User: The target is the large ribosomal subunit protein eL33 from TACK group archaea. Its sequence: MSSVGHVAYVVSYRRGSNSQNERYVLLEIEGVRSDSEAARFVGRKVLWKSPNGKLSVRGVIVRVHGCRGRVVARFRKPLPGQAVGTQVTIL

The starting binder is a nanobody: QLQLVESGGGLVQAGGSMRLSCAASRNADILFWGWHRQAPGKQRELVAKIADENTYYADSVKGRFTISRDNTKNTVYLQMNSLKVEDTAVYYCAAKERGVPGEYWGQGTQVTVSS

Predicted complex (target, then binder):
């Protein structure tokens, strides 16, 4: 759909015990329920803002994950731990 | 339509432990759960959040509190150890259901830590 900014939620990122490679993040796109719907978002830019507004990190959706409307996004910088359960804007 | 009911609060001495529970009123596809608290005269603050297996804790509780969930019981827990007087607050659970705008909030449960 052509709305200005879709919302997604950070549900997971691949941080190993001491890994700092949190650039890849699993997103749940609001309202998207299938892999075919999710595929339309591959290549879209994303923006995460910290709750206090002081930090912004941009990224891109790089692939679909599973069959239930989740995607993987790669961010320019690792997201902080507080990003779990927060919103991401799809540009 | 979804109600969240907290339980397990009460009075405890500093240094003690307490476990809070929050149960959803029906089976729901919950993306993430959170625990928040509000001390008298202060704004509500996030304490802990869980999405899938990822967790977040506020710095003030890190190492002392543990959030967990049991999806078969539609319940989230907060284990609170090494309690301090500063942890005294009303604790609220919150949940985000897939496909439903906004978050659901519980009524709150009082936790009082005496010295």
């Amino acid at each position: 759909m052509s709305s200005v900014g879709h919302v997604a939620y950070v549900v997971s990122y691949r941080r190993g015990s001491n890994s700092q490679n949190e650039r890849y993040v699993l997103l749940e796109i609001e309202g998207v329920r299938s892999d075919s719907e999710a595929a339309r978002f591959v290549g879209r830019k994303v923006l995460w803002k910290s709750p206090n507004g002081k930090l912004s990190v941009r990224g891109v959706i790089v692939r679909v994950h599973g069959c239930r409307g989740r995607v993987v996004a790669r961010f320019r910088k690792p997201l902080p731990g507080q990003a779990v359960g927060t919103q991401v804007t799809i540009l | 339509q979804l109600q969240l009911v907290e339980s397990g609060g009460g009075l405890v001495q500093a240094g003690g432990s307490m476990r809070l529970s929050c149960a959803a009123s029906r089976n729901a596809d919950i993306l993430f759960w959170g625990w928040h608290r509000q001390a008298p005269g202060k704004q509500r603050e996030l304490v802990a959040k869980i999405a899938d297996e990822n967790t977040y804790y506020a710095d003030s509780v890190k190492g002392r509190f543990t959030i967990s969930r049991d999806n078969t019981k539609n319940t989230v827990y907060l284990q609170m150890n090494s309690l301090k007087v500063e942890d005294t607050a009303v604790y609220y659970c919150a949940a985000k259901e897939r496909g439903v705008p906004g978050e659901y909030w519980g009524q709150g449960t009082q936790v009082t830590v005496s010295s």

What is the site like?

Reply: Target Y9, V11, V84 and G85 form a largely nonpolar patch, bordered by acidic E28 and E30 and basic R33, R68 and R70. Every structure and binding outcome here is a computational prediction, not a measurement. Numbering runs sequentially along each chain rather than following an antibody scheme.

User: What does D52K/N54F do in the binder's CDR2?

Reply: D52 forms a salt bridge with target R70, while N54 contacts target S12 and V84 and hydrogen-bonds to the Y13 backbone. The result is a large predicted loss, with no reliable pose. Lysine may repel R70, though either mutation could be responsible.

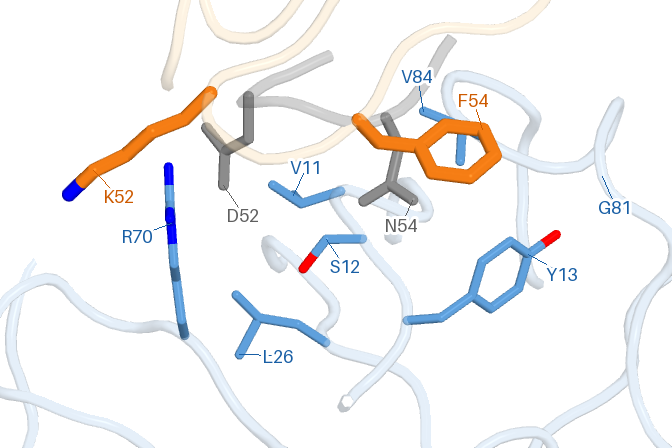
D52K/N54F near target S12, Y13, R70 and V84, with old side chains gray, new ones orange and target residues blue. Each close-up shows one of several predicted models, with close polar atoms joined by dashes; only those that persist from model to model count as bonds in the text.

User: And D52W/R98K?

Reply: D52 pairs with target R70, and R98 in CDR3 pairs with target E28 beside R33. The mutations are predicted to impair binding, and placement becomes uncertain. Lysine keeps its position's charge, so removing the aspartate seems the likelier cause.

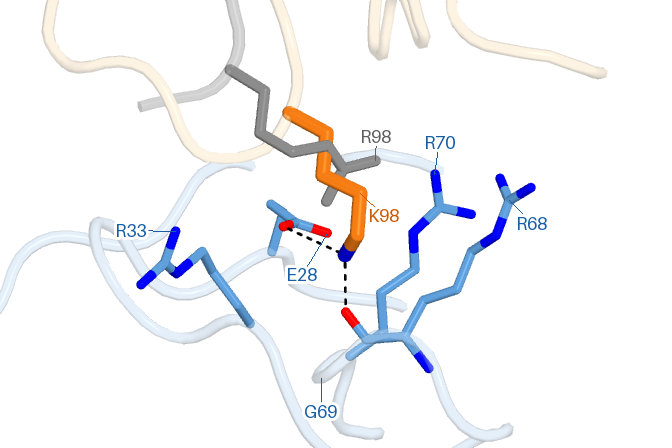
R98K near target E28 and R33.

User: What about A51V/V100Y?

Reply: A51 in CDR2 rests on target V11, and V100 in CDR3 grazes target E30. This brings a predicted gain, and the design becomes the parent. V51 reaches both V11 and V84 on the target, while Y100 still only grazes E30, suggesting that fuller nonpolar packing helps. Binder L31 also trades target E28 for Y9, and binder N54 loses its hydrogen bond.

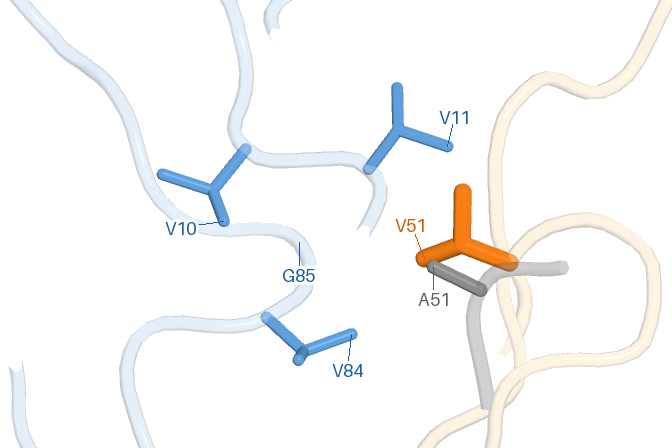
A51V near target V11 and V84.

User: How does N54P/Y56V compare?

Reply: In CDR2, N54 touches target S12, and Y56 lies against target G81 and Q82. Predicted binding is essentially unchanged, so the parent stays. P54 has no lasting contact and V56 only brushes the target, while binder T55 picks up target V84. The original side chains appear dispensable.

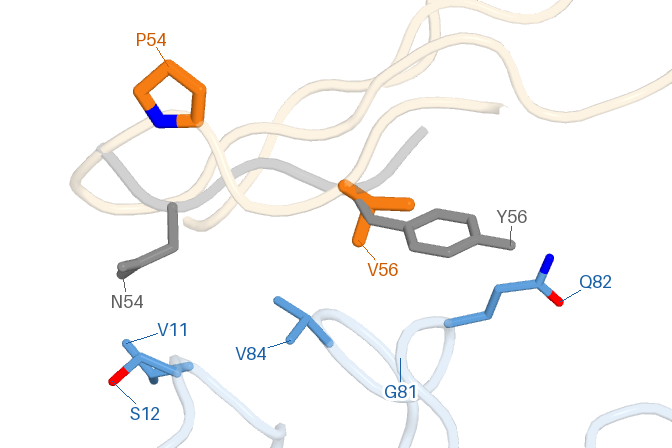
N54P/Y56V near target S12, G81, Q82 and V84.

User: What happens with N54F/R98D?

Reply: N54 sits against target S12, and R98 forms a salt bridge with target E28. Binding is predicted to suffer greatly, and no dependable pose emerges. An aspartate facing E28 could turn attraction into repulsion, although the bulky phenylalanine may contribute.

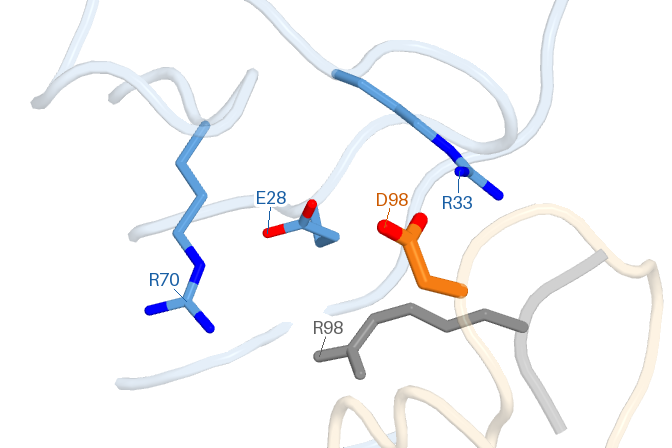
R98D near target E28, R33 and R70.

User: And V51W/K96R?

Reply: V51 contacts target V11 and V84, while K96 in CDR3 lies on target Y9 and pairs with E30. The predicted loss is large. Without a trustworthy pose, one plausible explanation is that tryptophan overfills the space valine occupies.

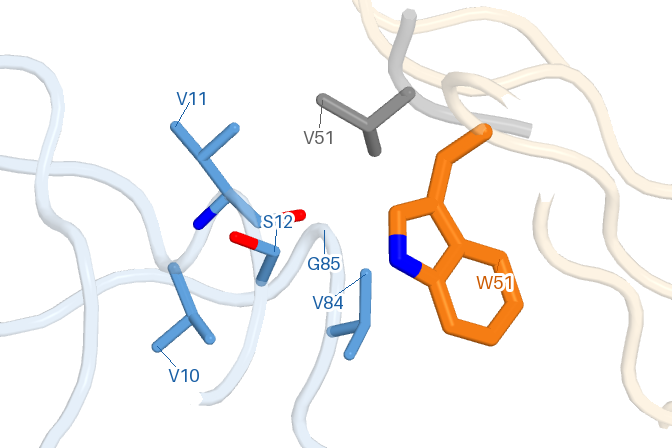
V51W near target V11 and V84.

User: What does F32Y/K96I do?

Reply: F32 in CDR1 touches target Y9 and G85, and K96 meets target Y9 and E30. This pair is predicted to impair binding severely, leaving the pose unresolved. Isoleucine cannot form a salt bridge, and tyrosine's hydroxyl may fit poorly near G85.

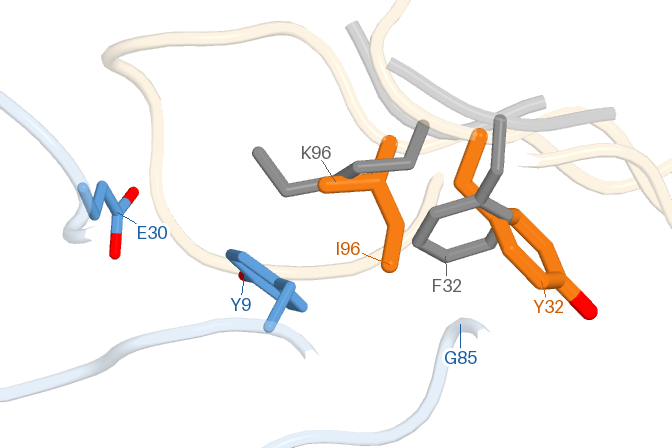
F32Y/K96I near target Y9, E30 and G85.

User: What about L31W/K96R?

Reply: L31 in CDR1 and K96 both lean on target Y9, with K96 also bridging to target E30. The mutations are predicted to improve binding and are carried forward. W31 spans target Y9, V11 and E28, while R96 keeps Y9 and exchanges the salt bridge for a hydrogen bond to the target's G85 backbone.

The pose shifts: binder D29 pairs with target R68, binder R98 bonds to that residue's backbone, and binder K49 moves its hydrogen bond from target G85 to V84. The broader ring and the added polar contacts may both help.

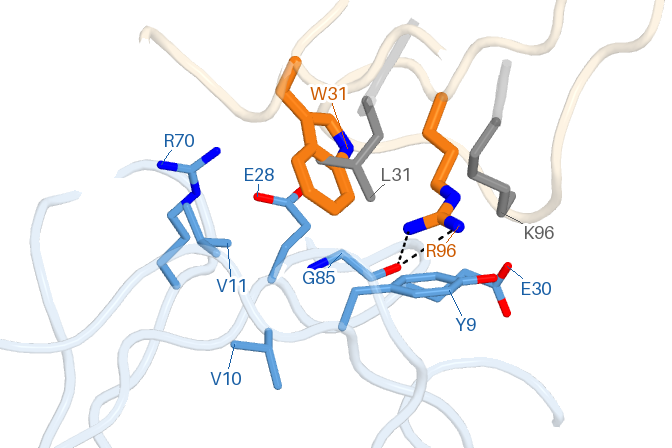
L31W/K96R near target Y9, V11, E28 and G85.

User: How does K49Y/G102R fare?

Reply: K49 in CDR2 hydrogen-bonds to the target's V84 backbone, and the backbone of G102 in CDR3 bonds to target E30. A large predicted loss follows, with no credible placement. Tyrosine may not reproduce lysine's bond, and arginine may disturb a loop shape that glycine permits.

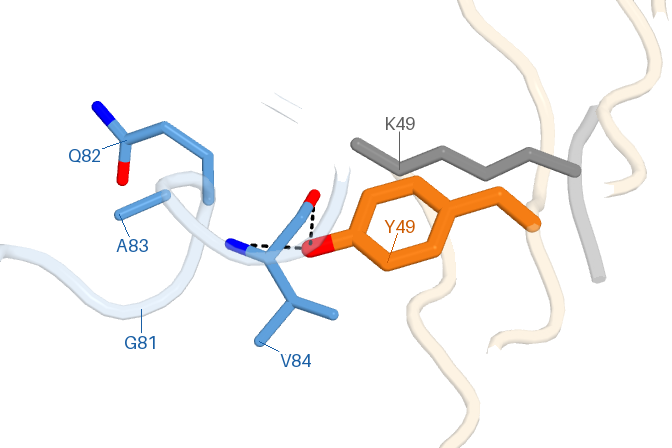
K49Y near target Q82, A83 and V84.

User: And W31F/R96K?

Reply: W31 covers target Y9, V11 and E28, while R96 touches Y9 and bonds to target G85. The outcome is a predicted loss. F31 keeps the same partners, but K96 retains only Y9, which points to the missing backbone hydrogen bond.

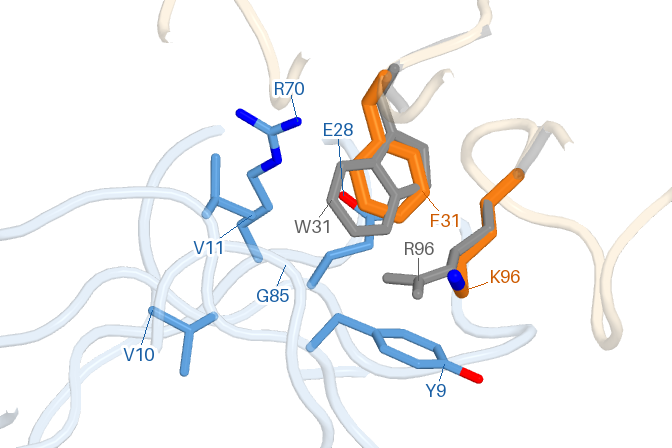
W31F/R96K near target Y9, V11, E28 and G85.

User: What happens with D29N/D52I?

Reply: D29 in CDR1 and D52 form salt bridges with target R68 and R70, respectively. Predicted binding drops sharply, and the pose is uncertain. Neither replacement is charged, so both arginines probably lose a partner.

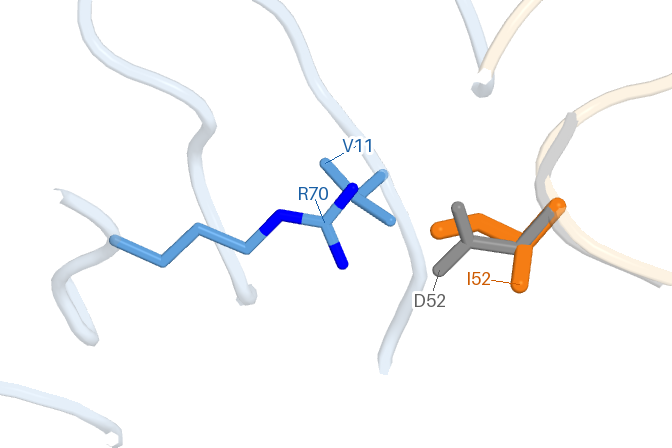
D52I near target V11 and R70, with the variant laid onto the parent's pose.

User: What about D29Y/D52M?

Reply: These replace the same partners of target R68 and R70. The predicted loss is again large, without a settled pose. Larger neutral side chains apparently cannot stand in for the acidic pair.

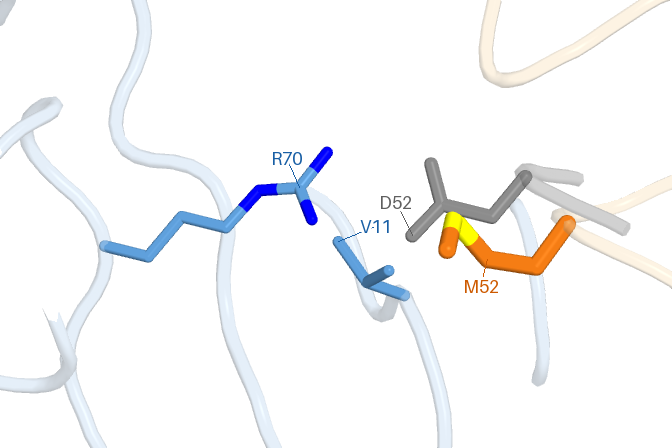
D52M near target V11 and R70.

User: How does W31F/Y100V compare?

Reply: W31 spans target Y9, V11 and E28, and Y100 now lies against and hydrogen-bonds to target R33. Predicted binding holds about level, and the parent is kept. F31 retains Y9 and E28, V100 skims target E30 and G31, and binder R98 and P101 add packing. A smaller ring seems adequate at 31, strengthening the suspicion that R96K drives the loss with W31F/R96K.

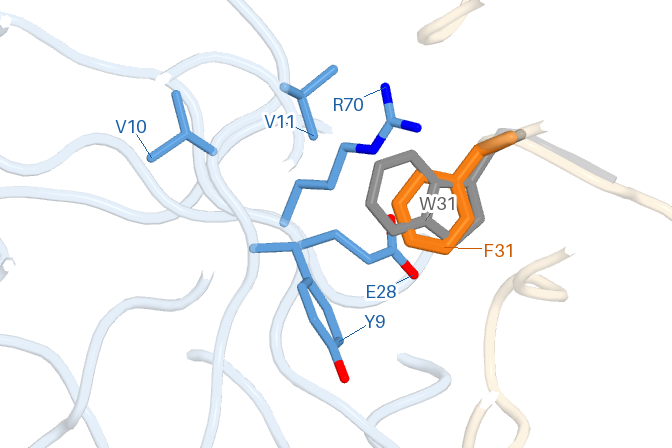
W31F near target Y9, V11 and E28.

User: And D52S/N54L?

Reply: D52 pairs with target R70, whereas N54 only brushes target R15. This is predicted to impair binding greatly. S52 just reaches target V11, L54 contacts target V84, and binder R98 loses its bond to target R68. The added packing apparently cannot compensate for the missing salt bridge.

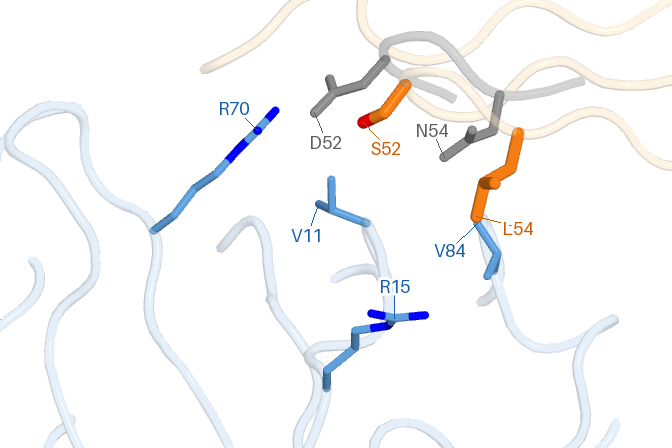
D52S/N54L near target V11, R15, R70 and V84.

User: What does R96K/Y100E do?

Reply: R96 engages target Y9 and G85, and Y100 engages target R33. The design shows a large predicted loss. E100 forms a salt bridge with R33, but K96 lacks the G85 bond. The contacts do not fully explain a loss this large.

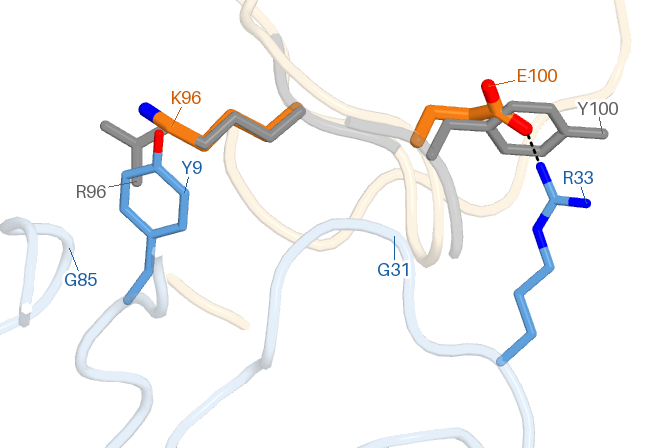
R96K/Y100E near target Y9, R33 and G85.

User: What about R96K/P101S?

Reply: R96 meets target Y9 and G85, while P101 in CDR3 rests on target E30. Binding is predicted to weaken. S101 keeps the E30 contact, so lysine's failure to bond to G85 is again the likelier reason.

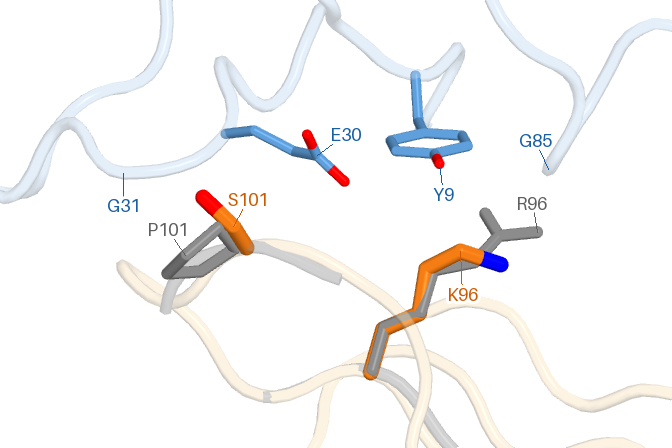
R96K/P101S near target Y9, E30 and G85.

User: How does E97R/P101A fare?

Reply: In CDR3, E97 has no consistent target contact, and P101 touches target E30. A predicted gain makes this design the parent. R97 only grazes target E28 and A101 keeps E30, but the backbone of binder G99 gains hydrogen bonds to target G31 and R33. Removing proline may let the loop settle, and reversing the charge may suit the nearby target acids.

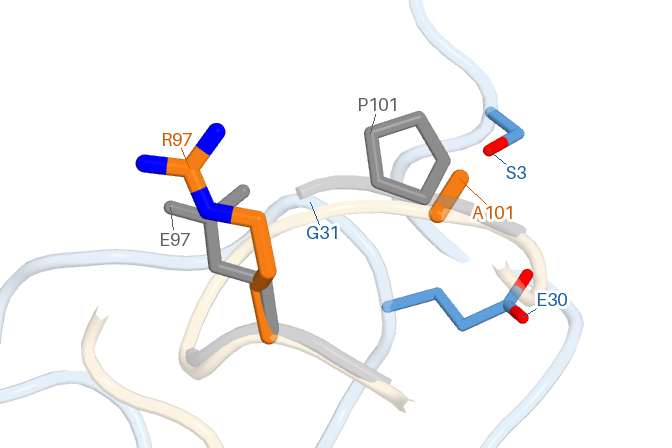
E97R/P101A near target E30 and G31.

User: And D52P/Y100N?

Reply: D52 pairs with target R70, and Y100 lies against target R33. The predicted loss is large, and no convincing pose remains. Proline removes the charge and may distort CDR2, while asparagine offers less packing surface.

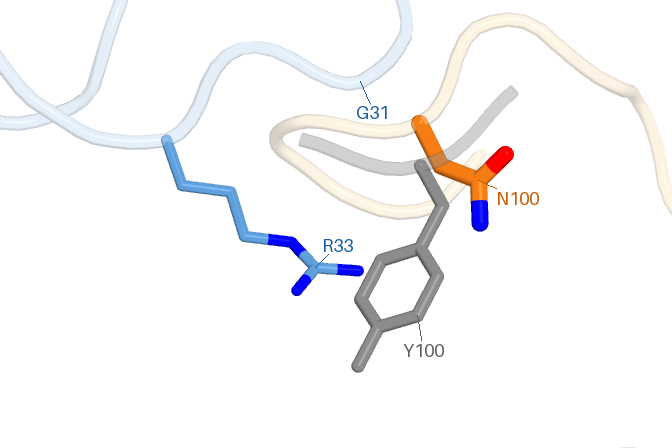
Y100N near target G31 and R33, with the variant laid onto the parent's pose.

User: Which design is best overall?

Reply: L31W/A51V/K96R/E97R/V100Y/P101A, which shows a large predicted gain over the start and a confidently modelled interface. Its sequence: QLQLVESGGGLVQAGGSMRLSCAASRNADIWFWGWHRQAPGKQRELVAKIVDENTYYADSVKGRFTISRDNTKNTVYLQMNSLKVEDTAVYYCAARRRGYAGEYWGQGTQVTVSS

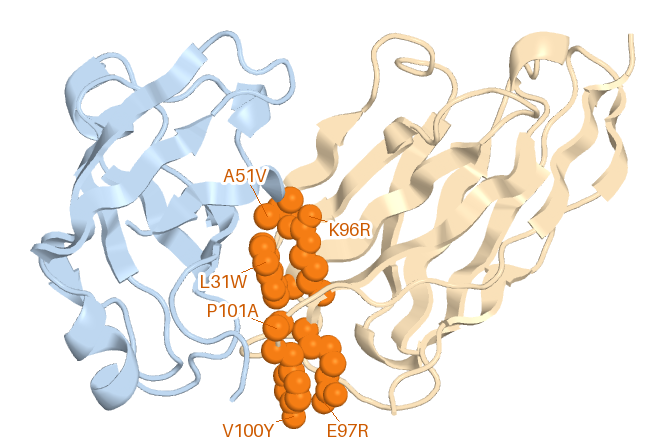
The final complex, with the target pale blue, the binder pale orange and side chains that differ from the start as orange spheres.

User: What does this target want from a binder?

Reply: The predictions favor nonpolar packing surrounded by matched charges and backbone hydrogen bonds, though paired mutations leave individual contributions inferred. For packing, they favor an aromatic ring at binder 31 over target Y9, F32 against target G85, and valine at 51 against target V11 and V84.

For charge, they favor aspartate at binder 52 facing target R70, since every design replacing it shows a predicted loss. Binder D29 and R98 likewise complement target R68 and E28. Binder R96 and K49 bond to the target backbone at G85 and V84, and a CDR3 carrying R97 and A101 brings its own backbone to target E28, E30, G31 and R33.

Binder positions 54, 56 and 100 tolerate some substitutions. The predictions argue against removing the acidic partners, placing acids at 98 or 100, returning to lysine at 96 in the shifted pose, or adding bulky side chains at 49, 51 or 102.